Engineer: A loop phenylalanine, ringed by binder side chains, marks this site on cytidine deaminase from Bacteroidota.

The target is: MNKKTLEITLEEYYAVSELQEIEKSLVLSAKNAAVKAYAPYSKFKVGCAVLLDNGSIVTGNNQENMAYPSGLCAERVALFSAISLHPDKKIISLAVVSANKELNKNDVFSPCGACRQVMLEYEQKQKSPIIVLMQQADKKIIKFHSASMLLPFSFQISTLQKKE

The starting minibinder is: GKKRREVRVVDFSSKDFGGIDRELERLASKSPHFRRFYEEFLRLGNPSVIERLNYLYDLLLDYAIKYGAKSLKFTVEQDGDRYRVILELEFN

The predicted pose of the binder on its target:
Amino acid sequence: MNKKTLEITLEEYYAVSELQEIEKSLVLSAKNAAVKAYAPYSKFKVGCAVLLDNGSIVTGNNQENMAYPSGLCAERVALFSAISLHPDKKIISLAVVSANKELNKNDVFSPCGACRQVMLEYEQKQKSPIIVLMQQADKKIIKFHSASMLLPFSFQISTLQKKE
Amino acid sequence: GKKRREVRVVDFSSKDFGGIDRELERLASKSPHFRRFYEEFLRLGNPSVIERLNYLYDLLLDYAIKYGAKSLKFTVEQDGDRYRVILELEFN
């Protein structure tokens, strides 16, 4: 029998004012990007801001398509653009924020699986953690110190065959 | 405050997806984001074991965020084609 355990303490902030200044700027940049999203089908606007180790902030927002596979989430727009523009830079952190006025405050907002997979790809490529900030509808911010905390089983079944 | 711990166990076979997530799907019904992700994913066919594990993890994480858990613990035990997933939340 193979066994793997993952344990995470959730790190919550109740306002952007509790964050470091650069993280506050990142959340606000993601919010500004979200309002410009193209989301005519879901009406669910998302923004993402990516901080690179050269100090640059690159933003993105979701771009929907009637043929859903042709659309792209905010996180992938920002991540692909950031690394396309700066292929030799490391991602320090990213923030994901919704601008949807109709979002129920009890609804959880988190990146989709495809976006988590892209975050993990770049984290593994750069060999350093990517901090992920997610602002919920009630304005609470959840902070993860690594993208691997969002997609722990992306890499292989073989890690489940190792001893504990 | 008293610590409060919730524990759920989900058993499945890599060869049989049916029935494994009824209780967890009931909990996930409160997460529109996860429901849309799950429905889109299932449209592509039977999810792999990795995809099923990440689905269960995503449910646990969403529930933890929604209800303000202090921590989560996700344990996978594998014996051949059979998997046991232990989902734990701790509240303050």
């Amino acid at each position: 029998m193979n066994k793997k355990t993952l344990e995470i303490t959730l790190e919550e902030y109740y306002a952007v004012s509790e964050l470091q200044e650069i993280e506050k700027s990142l959340v606000l940049s993601a919010k500004n990007a979200a309002v410009k999203a193209y989301a005519p089908y879901s009406k669910f606007k998302v923004g993402c801001a990516v901080l690179l180790d050269n100090g640059s902030i690159v933003t993105g927002n979701n771009q929907e398509n009637m043929a859903y596979p042709s659309g792209l989430c905010a996180e992938r727009v920002a991540l692909f653009s950031a690394i396309s523009l700066h292929p030799d830079k490391k991602i320090i952190s990213l923030a994901v924020v919704s601008a949807n006025k109709e979002l129920n405050k009890n609804d959880v907002f988190s990146p989709c699986g495809a976006c988590r997979q892209v975050m993990l790809e770049y984290e593994q490529k750069q060999k350093s953690p990517i901090i992920v900030l997610m602002q919920q509808a009630d304005k609470k911010i959840i902070k993860f110190h690594s993208a691997s905390m969002l997609l722990p089983f992306s890499f292989q079944i073989s890690t489940l065959q190792k001893k504990e | 405050g008293k610590k409060r711990r919730e524990v759920r166990v989900v058993d499945f076979s890599s060869k049989d997806f049916g029935g494994i997530d009824r209780e967890l799907e009931r909990l996930a019904s409160k997460s529109p984001h996860f429901r849309r992700f799950y429905e889109e994913f299932l449209r592509l066919g039977n999810p792999s074991v990795i995809e099923r594990l990440n689905y269960l993890y995503d449910l646990l994480l969403d529930y933890a965020i929604k209800y303000g858990a202090k921590s989560l613990k996700f344990t996978v035990e594998q014996d051949g084609d059979r998997y046991r997933v232990i989902l734990e939340l701790e509240f303050n």

Analyst: That is the target's Phe153, met by the binder's helix 3 and strand 2. All structures and outcomes here are computed, with nothing measured by experiment. Swaps are always in the binder, and the residues they touch are the target's.

Engineer: Take tyrosine 57 to arginine with isoleucine 65 to valine, in helix 3. The tyrosine touches Leu6, Ile8, Met149, Leu150 and Pro152; the isoleucine, Val108, Gln136 and Ile142.

Analyst: This mutant heavily underperforms the start in silico. Arginine loses tyrosine's hydrogen bond to the Met149 backbone and sits near Arg116, while valine trades Gln136 for Leu10. Charge repulsion in a greasy patch is plausible, though neither swap is isolated.

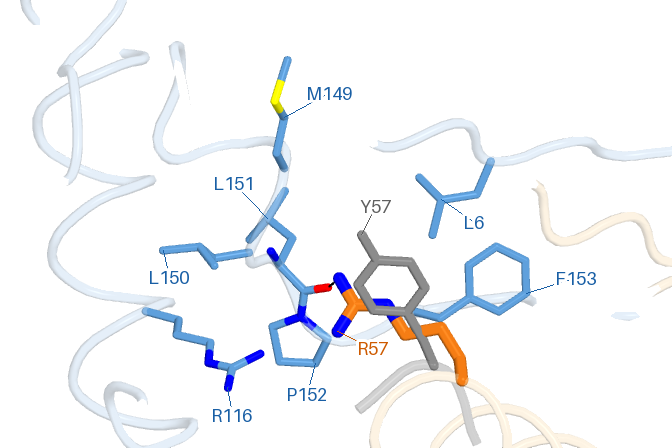
Tyrosine 57 to arginine near Arg116 and Met149, with the old side chain gray, the new orange and target residues blue. In every panel, a dashed line is a polar contact in that particular model; the discussion ignores those that don't recur across predictions.

Engineer: What about histidine 33 to serine with valine 76 to tryptophan? The histidine, in helix 2, hydrogen-bonds to Ser110; the valine, in strand 2, pairs with Lys4 and touches Phe153.

Analyst: It ties with the start. Serine loses contact, while tryptophan keeps the backbone pairing and moves onto Lys4 and Leu160. Neither old side chain seems essential.

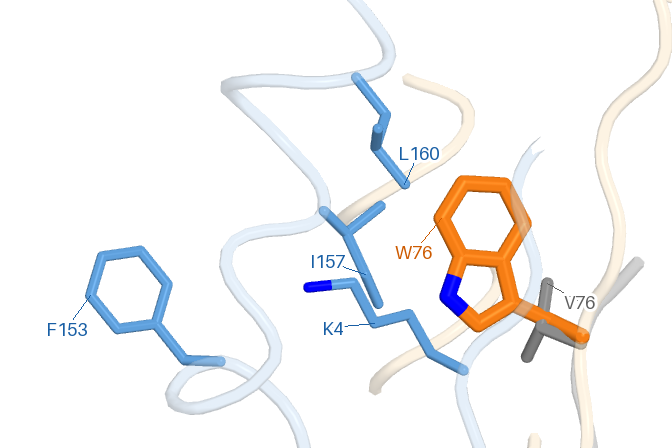
Valine 76 to tryptophan, with target Lys4, Phe153 and Leu160.

Engineer: And glutamate 77 to aspartate, where strand 2 lies against Met1 and Lys3?

Analyst: Little changes. The shorter acid still reaches Lys3, which may suffice.

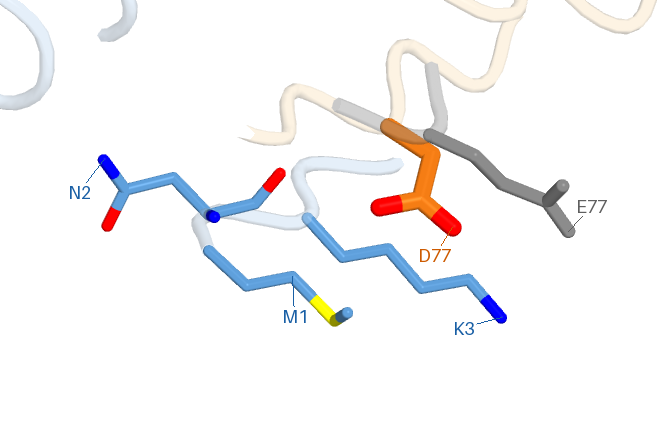
Glutamate 77 to aspartate, beside target Met1 and Lys3.

Engineer: Leucine 72 to isoleucine? This strand residue meets Ile8 through both backbone and side chain.

Analyst: It matches the start. Both contacts survive, as expected of a similar hydrophobic residue.

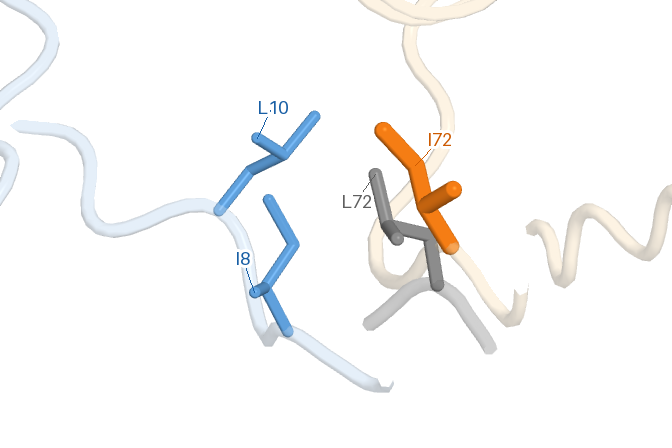
Leucine 72 to isoleucine, near target Ile8 and Leu10.

Engineer: Consider histidine 33 to methionine, at the Ser110 contact, with phenylalanine 74 to threonine. The phenylalanine, in strand 2, pairs with Leu6 and rests against Phe153.

Analyst: The mutant underperforms in silico. Methionine makes no lasting contact. Threonine keeps both partners and bonds to Gln156, but the binder's Tyr57 loses Leu6 and Met149. Since losing the histidine is tolerated in another mutant, the missing phenyl ring is the likelier cause.

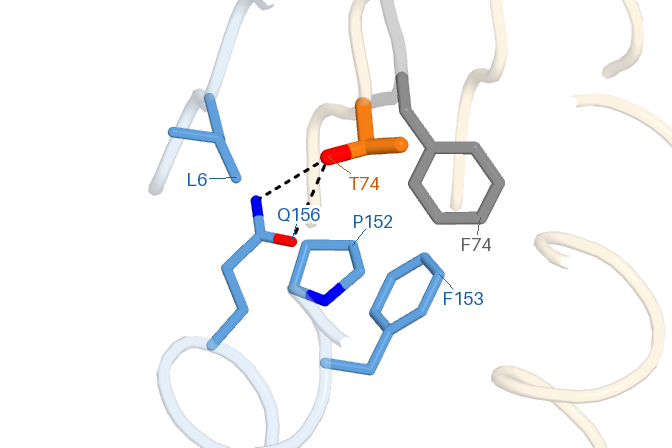
Phenylalanine 74 to threonine, with target Leu6, Phe153 and Gln156.

Engineer: Suppose glutamate 77 to aspartate comes with leucine 61 to arginine, where helix 3 touches Phe144?

Analyst: That underperforms the start in silico. Arginine hydrogen-bonds to Ser110 and Leu150 but approaches the positive Arg116. The aspartate is harmless alone, so repulsion probably outweighs those new bonds.

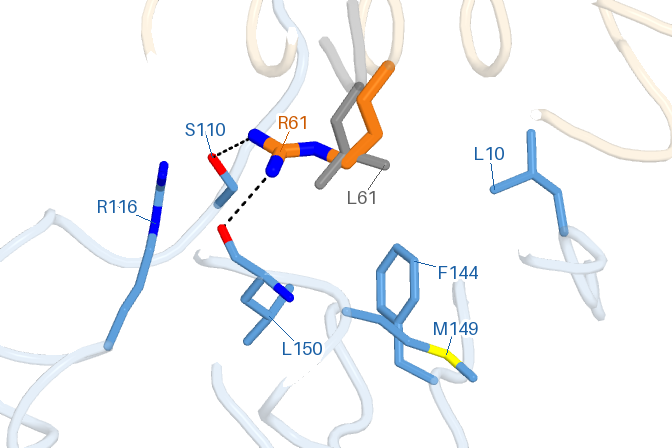
Leucine 61 to arginine, among target Ser110, Arg116, Phe144 and Leu150.

Engineer: How about isoleucine 50 to phenylalanine with leucine 72 to tryptophan? The isoleucine, in helix 3, touches Phe153 and Ile157; the leucine touches Ile8.

Analyst: In silico, it underperforms by a wide margin. The new phenylalanine loses Phe153, while tryptophan stays on Ile8. One or both rings may be too bulky.

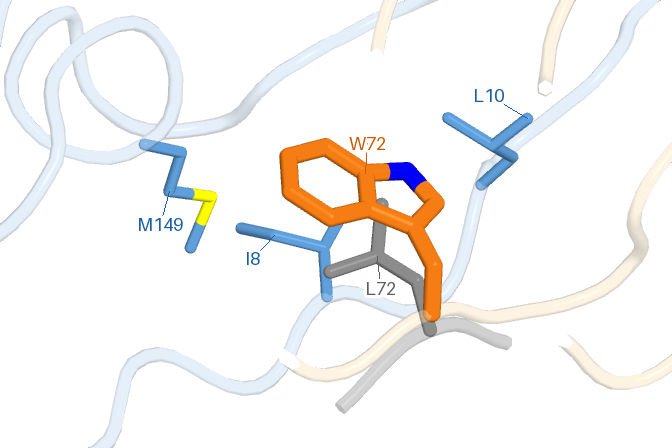
Leucine 72 to tryptophan, near target Ile8, Leu10 and Met149.

Engineer: And phenylalanine 37 to glutamine with aspartate 58 to alanine? The ring, in helix 2, lies on Cys112; the acid, in helix 3, forms a salt bridge with Arg116.

Analyst: This outperforms the start in silico, and both swaps carry forward. The new residues only graze the target, but the binder's Ser31 and His33 gain hydrogen bonds to Asp107, and its Phe34 meets Val108. Helix 2 may settle better against that target loop, though neither swap can take sole credit.

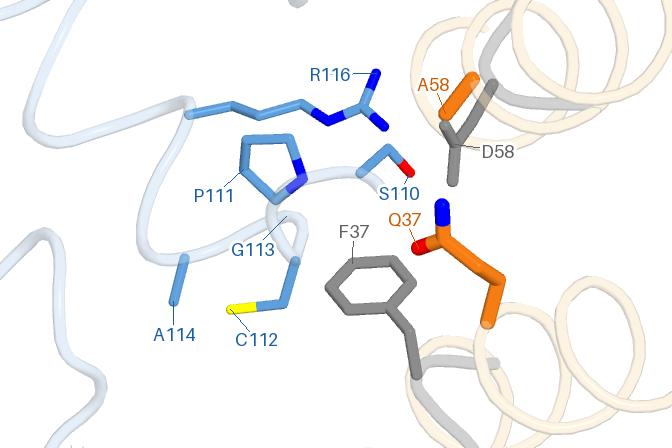
Phenylalanine 37 to glutamine and aspartate 58 to alanine, near target Cys112 and Arg116.

Engineer: From there, leucine 61 to lysine with aspartate 62 to glutamine? The leucine touches Phe144 and Leu150; the aspartate touches Val108, bonds to Ser110 and now bridges to Arg116.

Analyst: It greatly underperforms the best design so far in silico. Glutamine keeps only Val108, and lysine loses Leu150 while sitting near Arg116. Removing an acid and adding a base beside that arginine probably makes the charges clash.

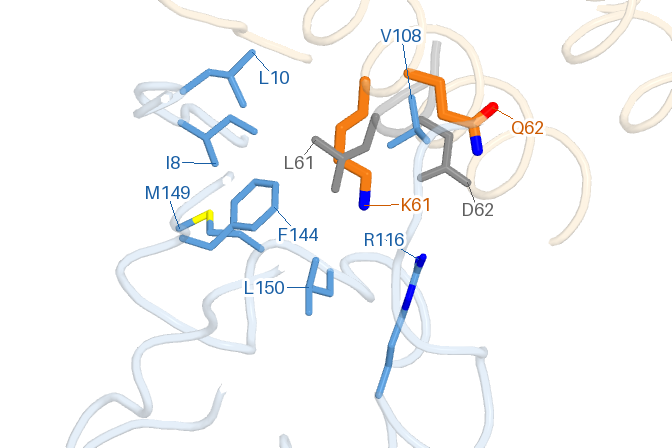
Leucine 61 to lysine and aspartate 62 to glutamine, with target Val108, Arg116 and Phe144.

Engineer: What does leucine 72 to methionine do at the Ile8 contact?

Analyst: It comes out level. Side-chain packing on Ile8 goes, but the backbone pairing stays and apparently matters more.

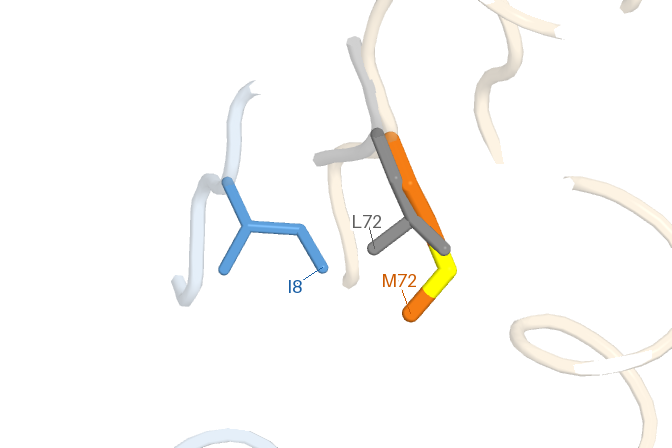
Leucine 72 to methionine, beside target Ile8.

Engineer: Isoleucine 50 to glycine, where the side chain leans on Phe153?

Analyst: There is no appreciable difference. Glycine hardly reaches Phe153, so this packing looks dispensable, perhaps because other binder residues cover the ring.

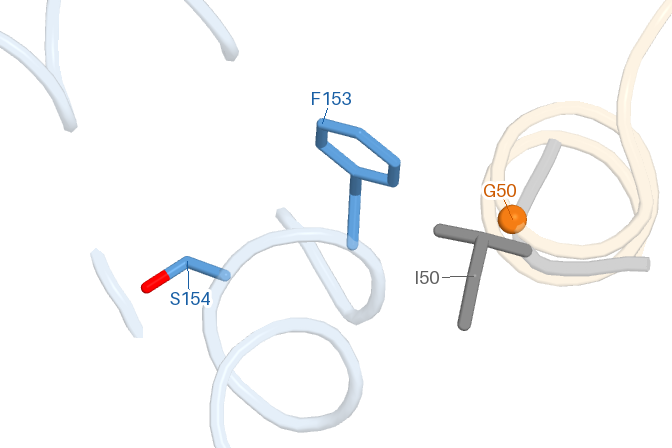
Isoleucine 50 to glycine, near target Phe153 and Ser154.

Engineer: Phenylalanine 34 to methionine, where helix 2 meets Val108?

Analyst: In silico, the mutant outperforms the best design so far and replaces it. Methionine still touches Val108. The binder's His33 shifts a hydrogen bond from the backbone of Val108 to that of Ser110, and its Ile65 regains Gln136. A flexible hydrophobic chain may let these neighbors fit better.

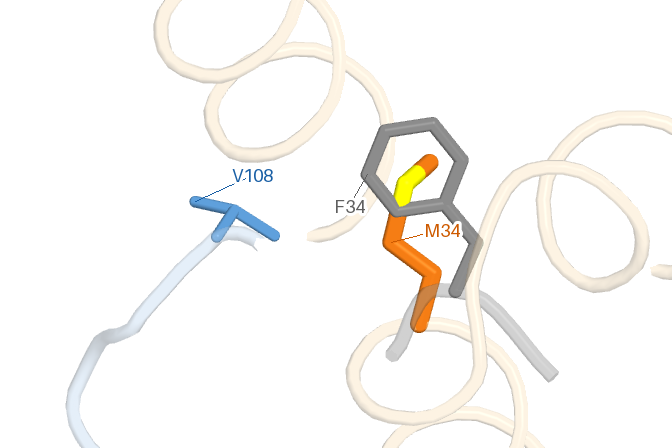
Phenylalanine 34 to methionine, beside target Val108.

Engineer: Take alanine 64 to leucine with phenylalanine 74 to glutamate. The alanine, in helix 3, skims Leu10; the phenylalanine pairs with Leu6.

Analyst: That pair underperforms severely in silico. Leucine presses on Leu10, and glutamate keeps the pairing and lies against Phe153, which the binder's Asn54 releases. A charge beside that ring is probably costly, although crowding by leucine could contribute.

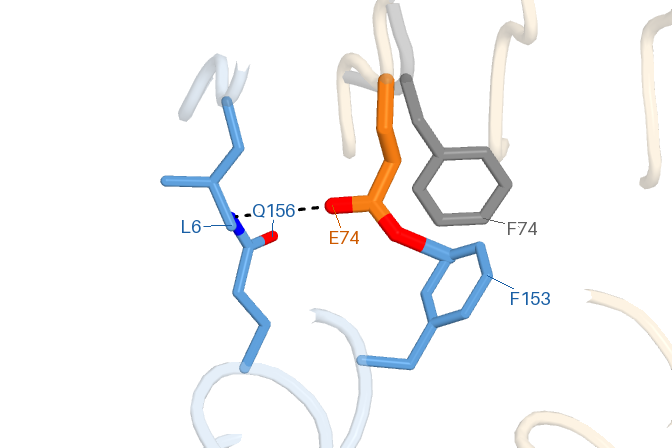
Phenylalanine 74 to glutamate, with target Leu6, Phe153 and Gln156.

Engineer: Serine 14 to aspartate with glutamine 78 to asparagine? The loop serine has no stable contact; the glutamine, in strand 2, pairs with Asn2 and touches Leu160.

Analyst: The result is a draw. Aspartate stays unengaged, and asparagine keeps the pairing while exchanging Leu160 for another bond to Asn2, possibly an even trade.

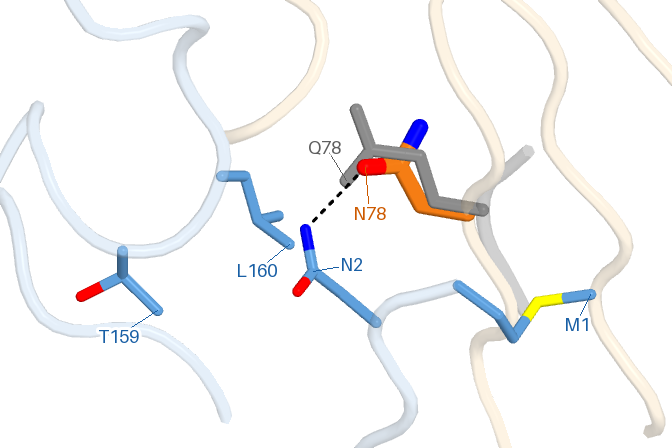
Glutamine 78 to asparagine, near target Asn2 and Leu160.

Engineer: Arginine 36 to lysine, where helix 2 rests on Phe44?

Analyst: It performs about equally. Lysine only brushes Phe44, suggesting that contact adds little.

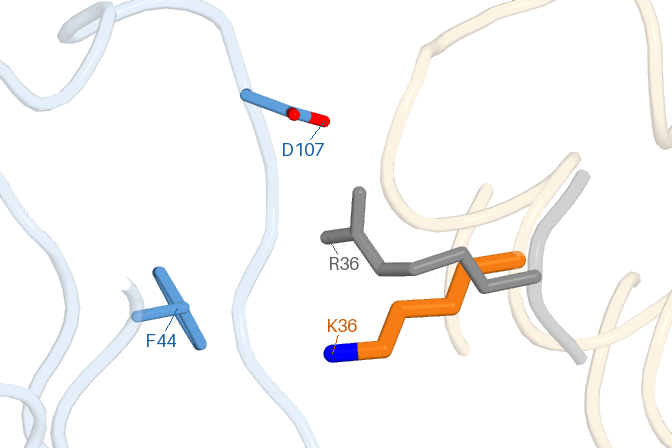
Arginine 36 to lysine, with target Phe44 and Asp107.

Engineer: And leucine 24 to methionine with tyrosine 55 to methionine? The leucine, in helix 1, has no regular target partner; the tyrosine, in helix 3, touches Gly113.

Analyst: The mutant holds even. Neither methionine engages the target, and the binder's Gln37 and Glu40 lose bonds to Pro111 and Gly113, which therefore seem expendable.

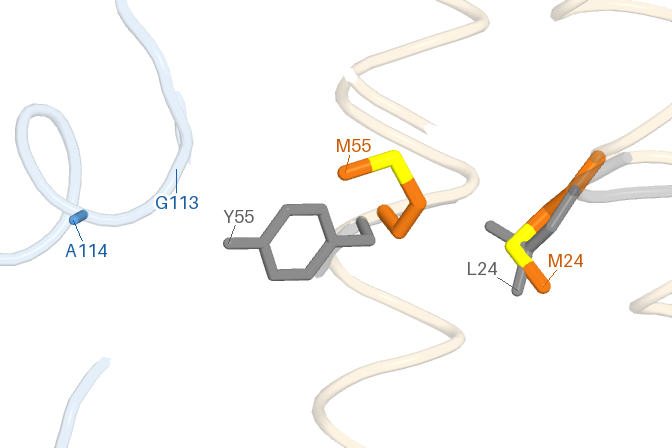
Tyrosine 55 to methionine and leucine 24 to methionine, with target Gly113 and Ala114.

Engineer: What about leucine 72 to valine, opposite Ile8?

Analyst: It is on par with the best design so far. Valine loses the packing but retains the backbone bond, which again seems enough.

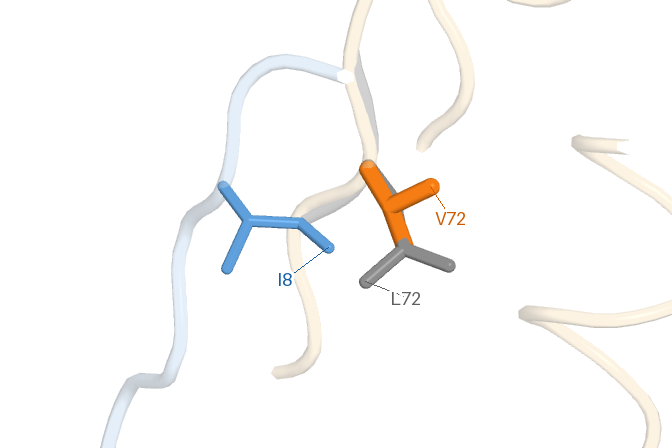
Leucine 72 to valine, beside target Ile8.

Engineer: Which design is best overall?

Analyst: The one combining phenylalanine 34 to methionine, phenylalanine 37 to glutamine and aspartate 58 to alanine. It far outperforms the start in silico, with a confidently predicted interface.

Its sequence is: GKKRREVRVVDFSSKDFGGIDRELERLASKSPHMRRQYEEFLRLGNPSVIERLNYLYALLLDYAIKYGAKSLKFTVEQDGDRYRVILELEFN

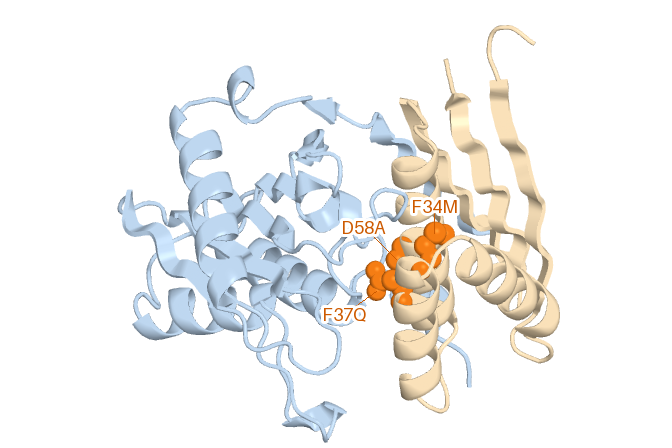
The whole final complex, target pale blue and binder pale orange, with side chains that differ from the start as orange spheres.

Engineer: So what does this target want from a binder?

Analyst: The predictions favor a binder strand, Lys70 to Gln78, paired by backbone with the target's Asn2 to Leu10. Along it, medium-sized hydrophobic residues suit position 72, and phenylalanine appears preferable to polar residues at 74. In helix 3, they favor Tyr57 and Leu61 on the hydrophobic patch around Leu150, Asn54 at Phe153, and an acid at 62 facing Arg116. In helix 2, they favor methionine at 34 against Val108, and glutamine at 37 together with helix 3's alanine at 58.

The things to avoid, judged mostly from paired swaps, are positive charge at binder positions 57 and 61 near the target's Arg116, an acid at 74, and large rings placed together at 50 and 72.